# Substitutions in a minibinder against a phage baseplate plug family protein

The target was a phage baseplate plug family protein from Telmatospirillum sp. J64-1.

Target sequence: MSFYDIPLSGLPESFTIRLGGQDYRLTLRWCDAPEGGWLLDLAEAEGATLAAGLPLLPGVDLLAGHAHLGVGGKLWCHSPGGLPPGPGDLGTSAQLIFETDDEEDMP

Starting binder sequence: SFFPSINARGAMRAAGRVTSVELEPIRGDTRVVILTVEASPEAVERAFDRLRRQYPGFEIEMTILAVDGDTTVVRLRYRPR

Folding the sequences together gives this model.
């Protein structure tokens, strides 16, 4: 398995990225509400939404429960103190890390 | 599992919009990102100079991989000193 550091600007943003051999569109947005925080949307590069409103919660695979999408790995949020990242934390103190599945198990 | 990092994408955003990201695996303390930036190579070089000054605790190298019209593709390799 391998780990990849997904570069984030720290601002709401959308960009194309290759994960597990396939292109996706990631969108980071901030929900300014008492129960809010950073949210991740995952879409096909061509625009079809695959998963939306995934909260950036440290310590859990953000793609858990979405194995049917076949992204080919796990997506982690690392954040200081194990707390959800604040509005200024993405890109330095808080990170997105992609962990690939064992490539040897793919046909 | 938590790795120190730099805001490489935020720095390149100062030069232009970052439309695409490609990644290489983390190897030891070294990270590599490949960014497609809607900017001239000169603007990207200025943003790179600012990035290096902003993170004096990191060794940061930039390679321009391609220039096509208003778009520059850059490879950034960085690690803590």
């Amino acid at each position: 398995m391998s780990f990849y550091d997904i570069p984030l600007s720290g601002l709401p943003e959308s960009f194309t990225i290759r994960l597990g051999g396939q292109d996706y569109r990631l969108t980071l947005r901030w929900c300014d509400a008492p129960e809010g925080g950073w949210l991740l949307d995952l879409a096909e590069a061509e625009g079809a939404t695959l998963a939306a409103g995934l909260p950036l919660l440290p310590g859990v695979d953000l793609l858990a429960g979405h194995a049917h999408l076949g992204v080919g790995g796990k997506l982690w949020c690392h954040s200081p103190g194990g707390l959800p990242p604040g509005p200024g934390d993405l890109g330095t103190s808080a990170q997105l890390i992609f962990e690939t599945d064992d490539e040897e198990d793919m046909p | 599992s938590f790795f120190p990092s730099i805001n490489a994408r935020g720095a390149m955003r100062a030069a232009g919009r970052v439309t695409s990201v490609e990644l290489e695996p983390i190897r030891g303390d070294t990270r590599v990102v490949i960014l497609t930036v809607e900017a001239s190579p000169e603007a990207v070089e200025r943003a790179f100079d600012r990035l290096r000054r902003q993170y004096p605790g990191f060794e940061i190298e930039m390679t321009i991989l391609a220039v096509d019209g208003d778009t520059t593709v850059v490879r950034l390799r960085y690690r803590p000193r």

All structures and binding effects described here were computed rather than measured.

## Trial 1: R31K

Predicted affinity for the R31K variant stayed about the same as for the starting design. Binder R31, in the second strand, lay against target D5 and formed a salt bridge with it. Lysine kept both interactions, suggesting that either long, positively charged side chain suited this carboxylate. A hydrogen bond from binder Y78 to target D5 disappeared without evident cost. The starting design remained the current lead.

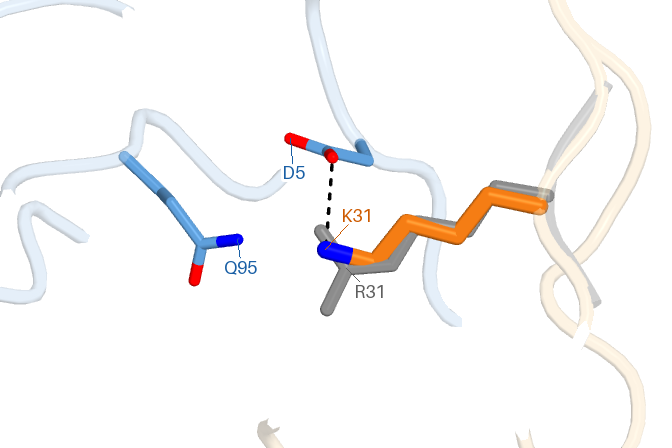
R31K near target D5 and Q95, with the old side chain in gray, the new one in orange and target residues in blue. Each close-up shows one of several predicted models, with close polar atoms joined by dashes; the discussion ignores those that don't recur across predictions.

## Trial 2: E24V

When the binder underwent E24V, its complex with the target was predicted to form far less readily. Binder position 24, in the first strand, only grazed target Y4 as either glutamate or valine. The neighboring binder L23 lost its contact with target D5, but this small change did not readily explain so large a penalty. The substitution was discarded.

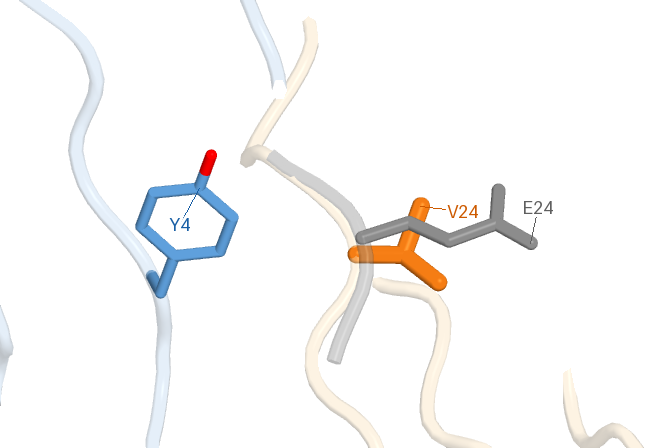
E24V beside target Y4.

## Trial 3: V33T

V33T, applied to the current lead, yielded a binder predicted to be roughly equivalent. Binder V33, in the second strand, rested against the ring of target P7, whereas the similarly shaped but more polar threonine made only marginal contact. Close nonpolar packing from this position therefore appeared to contribute little. Valine was retained.

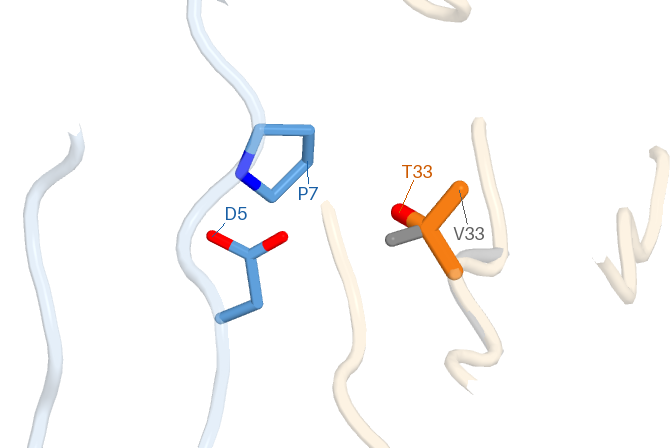
V33T with target D5 and P7.

## Trial 4: E24K

Predicted affinity for the E24K variant fell sharply. Lysine, like glutamate, scarcely reached target Y4, while elsewhere binder R9 lost its packing against target L8, S9 and E13. Since both a neutral and a positive replacement fared poorly, the negative charge of binder E24 may have mattered to the fold or to longer-range electrostatics, although its direct contacts offered no explanation. Glutamate was kept.

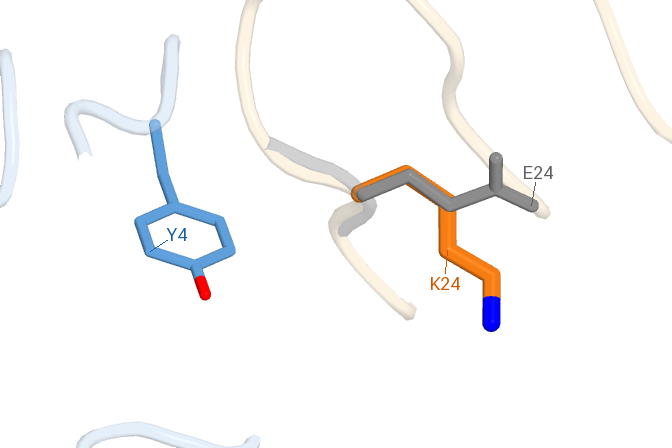
E24K beside target Y4.

## Trial 5: L23G

With L23G in the binder, the complex was predicted to form less readily. Binder L23 projected from the first strand against target Y4, D5, I6 and I17, a largely hydrophobic patch. Glycine retained only a glancing contact with target Y4. The loss of a well-fitted nonpolar side chain probably accounted for the decline, perhaps together with greater flexibility in the strand. The current lead was unchanged.

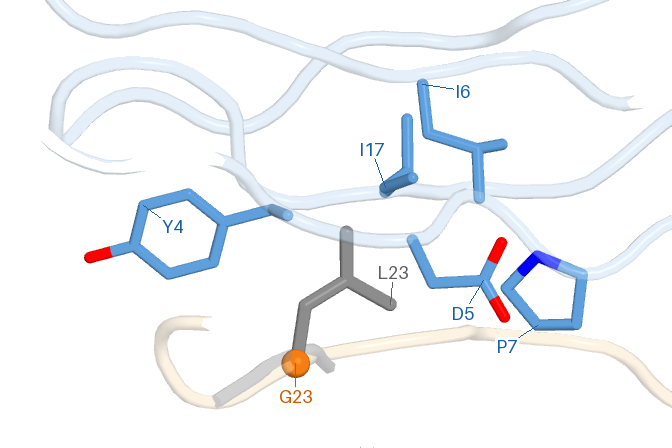
L23G among target Y4, D5, I6, P7 and I17.

## Trial 6: P25S

P25S yielded a far looser predicted binder. Binder P25, in the loop after the first strand, had sat against target S2 and Y4. The variant could not be placed reliably on the target, so its contacts were unknown. Proline offers a nonpolar ring and restricts the backbone, and the small, polar serine may have removed both advantages. It was not carried forward.

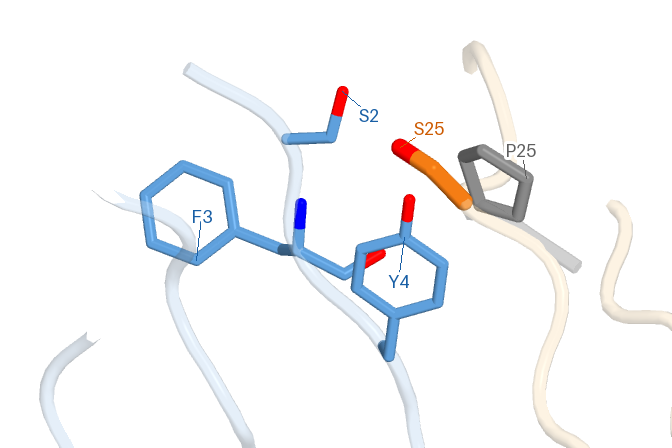
P25S, with the variant superimposed on the earlier design's pose, near target S2, F3 and Y4.

## Trial 7: R9N/L23Y

Predicted affinity for the R9N/L23Y variant went down. Binder R9, in the first helix, had contacted target P7, L8, S9 and F15 and formed a salt bridge with target E13. Asparagine lost the salt bridge and the contact with target F15, but hydrogen-bonded to target E13 and the backbone of target P7.

Binder Y23 kept target Y4, I6 and I17 as partners, exchanged target D5 for L19, and hydrogen-bonded to the backbone of target R18. New hydrogen bonds thus did not ensure an improvement. The penalty could not be assigned to either substitution, and neither was kept.

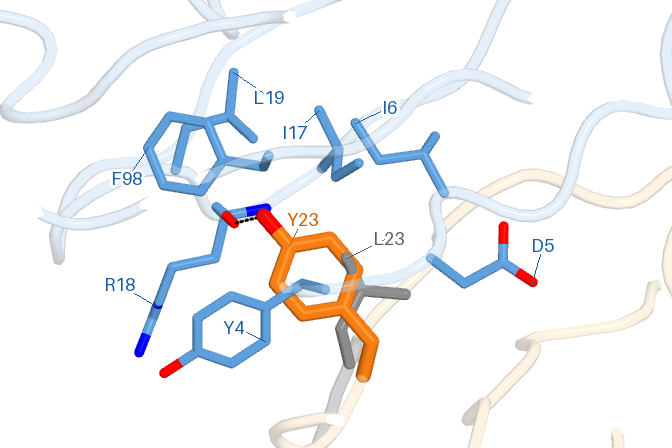
L23Y with target Y4, I6, I17, R18, L19 and nearby residues.

## Trial 8: P4Y/Y55P

When the binder underwent P4Y/Y55P, the complex was expected to form less readily. Both loop positions were peripheral: binder P4 brushed target Q95, and binder Y55 brushed target T92. The new tyrosine made only faint contacts with target D5, G91 and Q95, and the new proline made no persistent contact.

Elsewhere, binder F2 left target H78, binder N7 lost its hydrogen bond to the backbone of target S9, and binder R9 lost packing against target E13. Removing one proline and introducing another may have reshaped the loops. The pair was discarded.

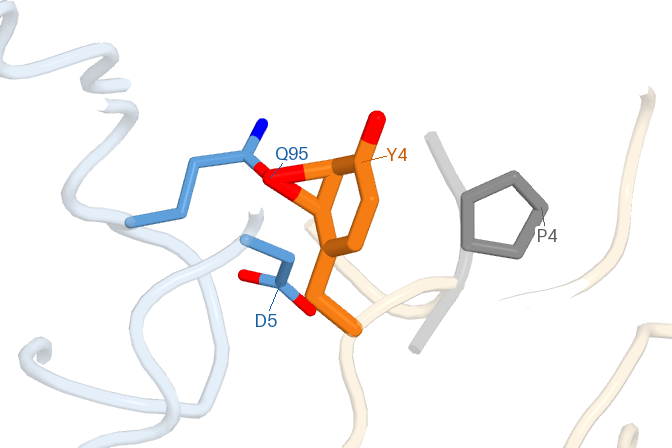
P4Y near target D5 and Q95, with the old binder superimposed on the new pose.

## Trial 9: S5Y

S5Y, applied to the current lead, gave a looser predicted binder. Binder S5, in the N-terminal loop, lay at the fringe of target D5, T92 and Q95. Tyrosine settled more fully against target G91, T92 and Q95, so the contacts alone did not explain the decline. Serine was retained.

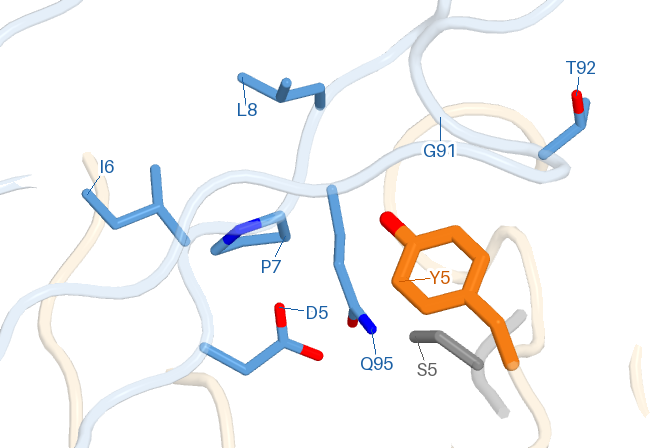
S5Y with target D5, G91, T92, Q95 and nearby residues.

## Trial 10: F3H

Predicted affinity for the F3H variant was essentially unchanged. Binder F3, in the N-terminal loop, hydrogen-bonded through its backbone to target Q95, and histidine did the same. An interaction made by the main chain plausibly left room for different side chains. The current lead stayed as it was.

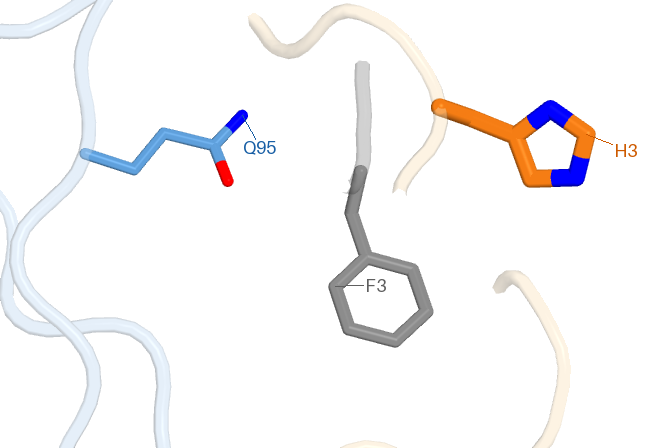
F3H beside target Q95.

## Trial 11: V21W

With V21W in the binder, the complex was predicted to form less readily. Binder V21, in the first strand, fitted against target P7, F15 and I17 and shared a backbone hydrogen bond with target T16. Tryptophan kept only the contacts with target P7 and F15, and binder T19 also lost its backbone bond to target T16.

The bulky indole probably pushed the paired strands apart. New interactions of binder F2 with target F3, and of binder S5 and Y55 with target T92, did not compensate. Valine was kept.

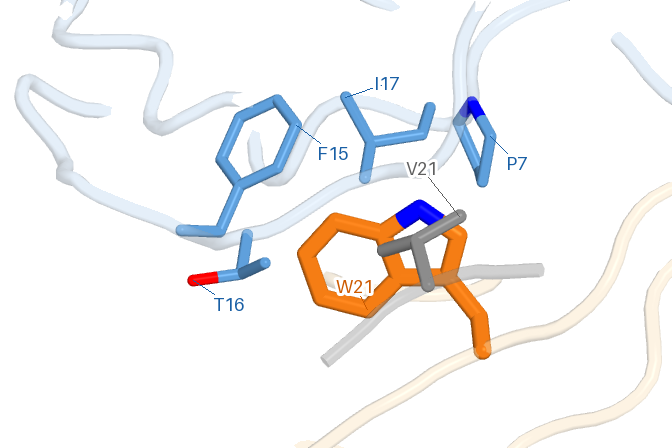
V21W among target P7, F15, T16 and I17.

## Trial 12: P4S/L23E

P4S/L23E yielded a far looser predicted binder, whose position on the target was uncertain. Binder P4 had only skimmed target Q95, whereas binder L23 had covered target Y4, D5, I6 and I17. A carboxylate would be poorly suited to this mostly nonpolar patch beside an aspartate, making L23E a plausible cause, although its effect was not isolated. Both substitutions were dropped.

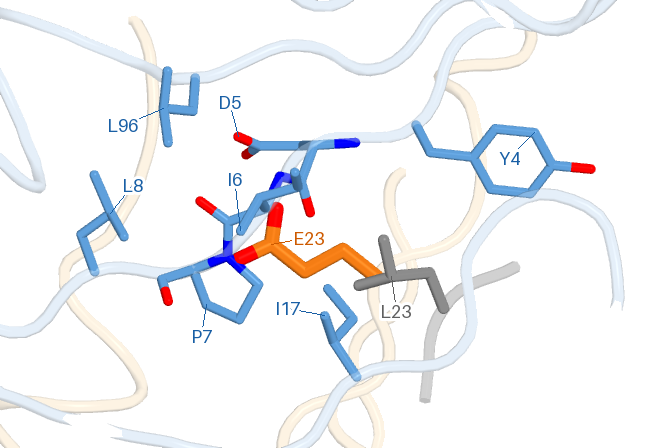
L23E, with the variant superimposed on the earlier design's pose, near target Y4, D5, I6 and I17.

## Trial 13: P25S/Y55Q

Predicted affinity for the P25S/Y55Q variant dropped steeply, and no dependable model of the complex emerged. The pair replaced the binder proline that met target S2 and Y4 and the binder tyrosine that lightly touched target T92. P25S alone had behaved similarly in trial 6, so it probably sufficed for the loss, and Y55Q provided no evident rescue. Neither was adopted.

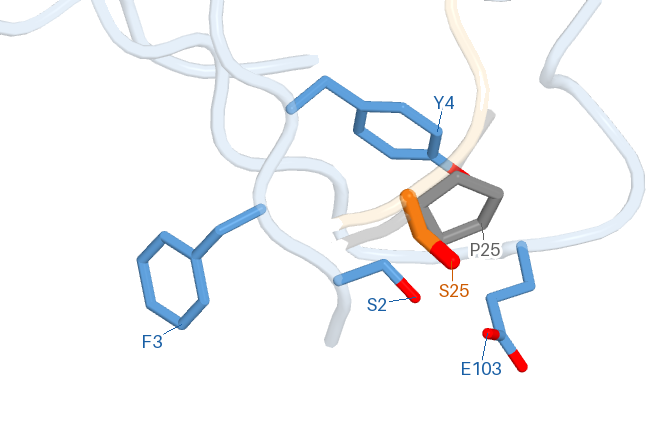
P25S with target S2, F3, Y4 and E103.

## Trial 14: F2E/L23W

When the binder underwent F2E/L23W, the complex was predicted to form far less readily, and its geometry could not be assigned with confidence. Binder F2, in the N-terminal loop, had leaned on target H78 and S93, and glutamate replaced its aromatic ring with a charge. Tryptophan may have been too large for the place binder L23 occupied among target Y4, I6 and I17. Either substitution or both could have been responsible, and the current lead was retained.

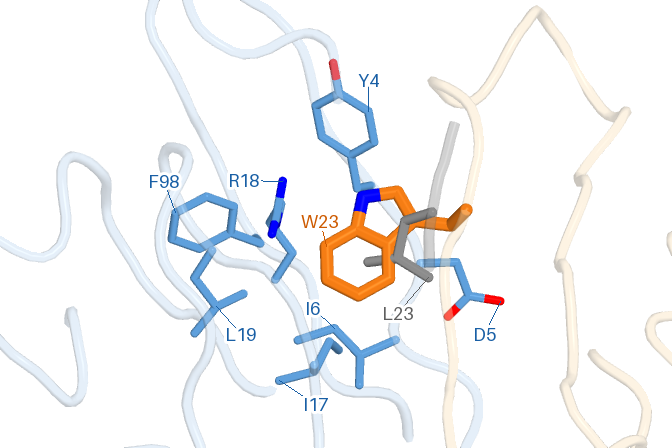
L23W with target Y4, D5, I6, I17 and nearby residues.

## Trial 15: F3P/I6P

F3P/I6P, applied to the current lead, yielded a tighter predicted binder. Binder P3 preserved the backbone hydrogen bond to target Q95. Binder I6 had grazed target G91 and T92, and proline grazed only the former. Binder F2 gained a contact with target F3, while binder R9 lost packing against target E13 and binder Y78 lost its hydrogen bond to target D5.

These contacts did not clearly explain the gain. The prolines may have stiffened the N-terminal loop in a shape suited to binding, though neither was tested alone. The variant became the current lead.

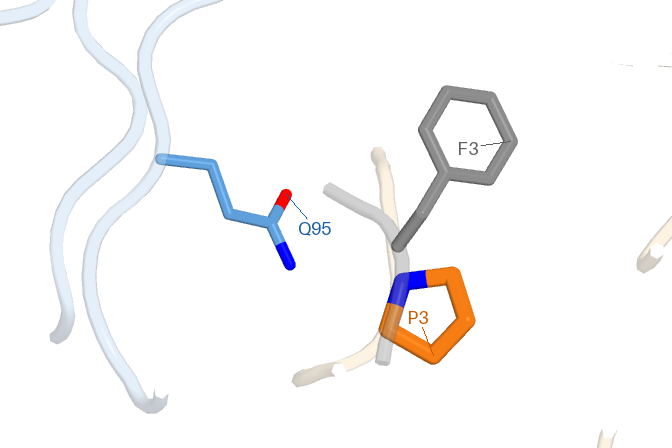
F3P beside target Q95.

## Trial 16: R31F/Y55L

Predicted affinity for the R31F/Y55L variant fell far below that of the current lead. Binder F31 still lay against target D5 but could not form the salt bridge, and binder L55 lost the tyrosine's slight contact with target T92. Binder L23 also parted from target D5.

Hydrogen bonds gained from binder S5 and Y78 to target D5, and a contact between binder N7 and target G91, did not offset the decline. Given the tolerance of lysine in trial 1, loss of the positive charge was a likely cause, but Y55L could also have contributed. The pair was rejected.

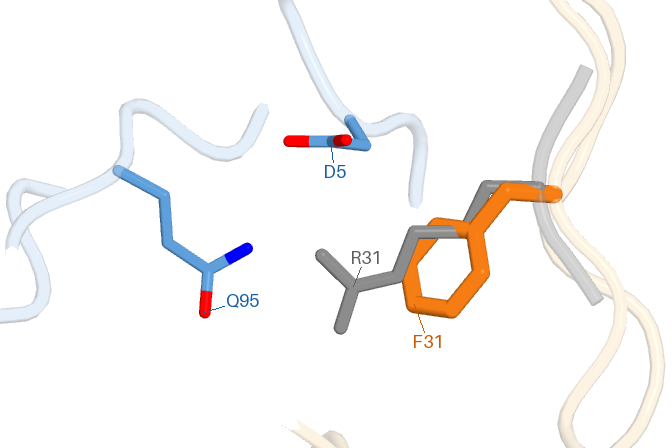
R31F near target D5 and Q95.

## Trial 17: S20Y

With S20Y in the binder, the complex was predicted to form more readily. Binder S20, in the first strand, had hydrogen-bonded to target T16. Tyrosine instead lay across target T16 and D23 and hydrogen-bonded to the latter. The adjacent binder V21 gained a backbone hydrogen bond with target R18. The longer side chain apparently supplied both a packing surface and a polar tip while favoring extended strand pairing. S20Y joined F3P/I6P in the current lead.

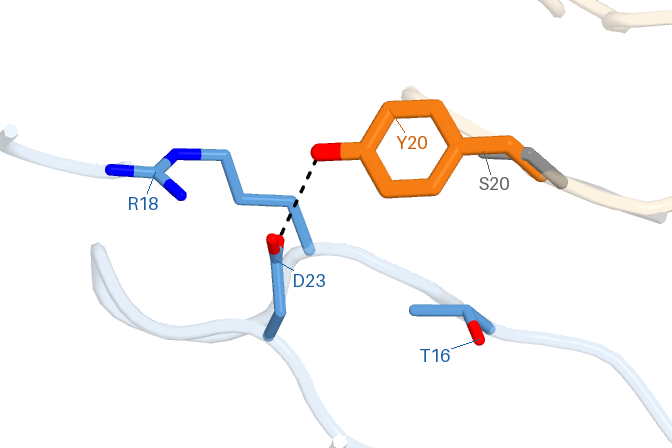
S20Y with target T16, R18 and D23.

## Trial 18: R9M

R9M yielded a far tighter predicted binder. In the current lead, binder R9 contacted target P7, L8, S9 and F15, hydrogen-bonded to the backbone of target P7 and formed a salt bridge with target E13. Methionine kept the same packing partners without either polar interaction, and binder R13 lost a contact with target L11.

This largely nonpolar site may have favored a flexible hydrophobic side chain, which avoids the cost of stripping water from a charged or polar group. The decline with asparagine in trial 7 was consistent with this reading, although L23Y accompanied it. R9M was carried forward.

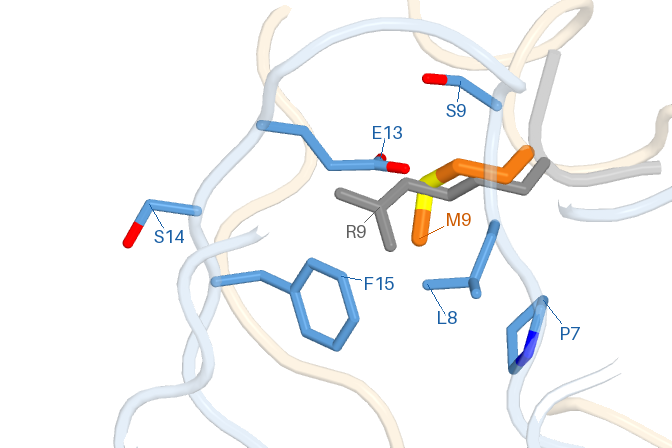
R9M among target P7, L8, S9, E13, S14 and F15.

## Trial 19: R27F

Predicted affinity for the R27F variant stayed about the same. Binder position 27, in the loop between the first two strands, made no lasting contact with the target as either arginine or phenylalanine. Hydrogen bonds from the backbone of binder P3 to target Q95 and from binder S5 to target D5 were lost with little apparent effect. The substitution was not retained.

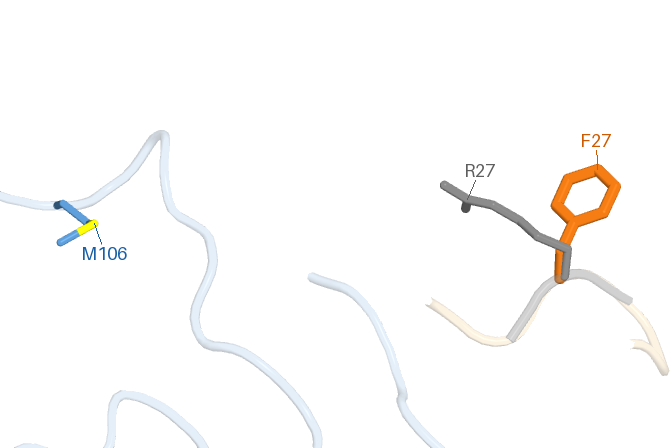
R27F with target M106.

## Final design and target preferences

The best design carried F3P/I6P/R9M/S20Y. It was predicted to bind far better than the starting design, and its interface was modelled with confidence.

Final binder sequence: SFPPSPNAMGAMRAAGRVTYVELEPIRGDTRVVILTVEASPEAVERAFDRLRRQYPGFEIEMTILAVDGDTTVVRLRYRPR

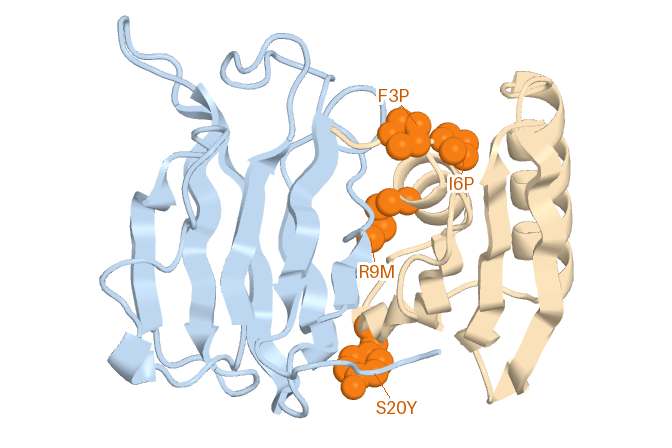
The final complex, with the target in pale blue, the binder in pale orange and the side chains that differ from the start as orange spheres.

The predictions favored a binder that paired its backbone with the target's strands, joining binder T19 and V21 to target T16, binder V21 to target R18, and binder I26 to target F3. Along this stretch they favored modestly sized nonpolar side chains: binder V21 against target P7, F15 and I17, binder L23 against target Y4, I6 and I17, and binder P25 against target Y4.

Around this core, the models preferred hydrophobic methionine at binder position 9, beside target L8 and F15, and tyrosine at binder position 20, reaching target D23. A positive side chain at binder position 31 appeared to suit target D5, and prolines at binder positions 3 and 6 were favored as a pair. Binder positions 3, 27 and 33 tolerated the single substitutions tried.

The predictions argued against excess bulk at binder position 21, removal of the side chain at 23, serine at 25, tyrosine at 5, and valine or lysine in place of binder E24, despite its slight contact with the target. On the weaker evidence of paired substitutions, they also disfavored acidic or large aromatic residues at binder position 23 and loss of the charge at binder position 31.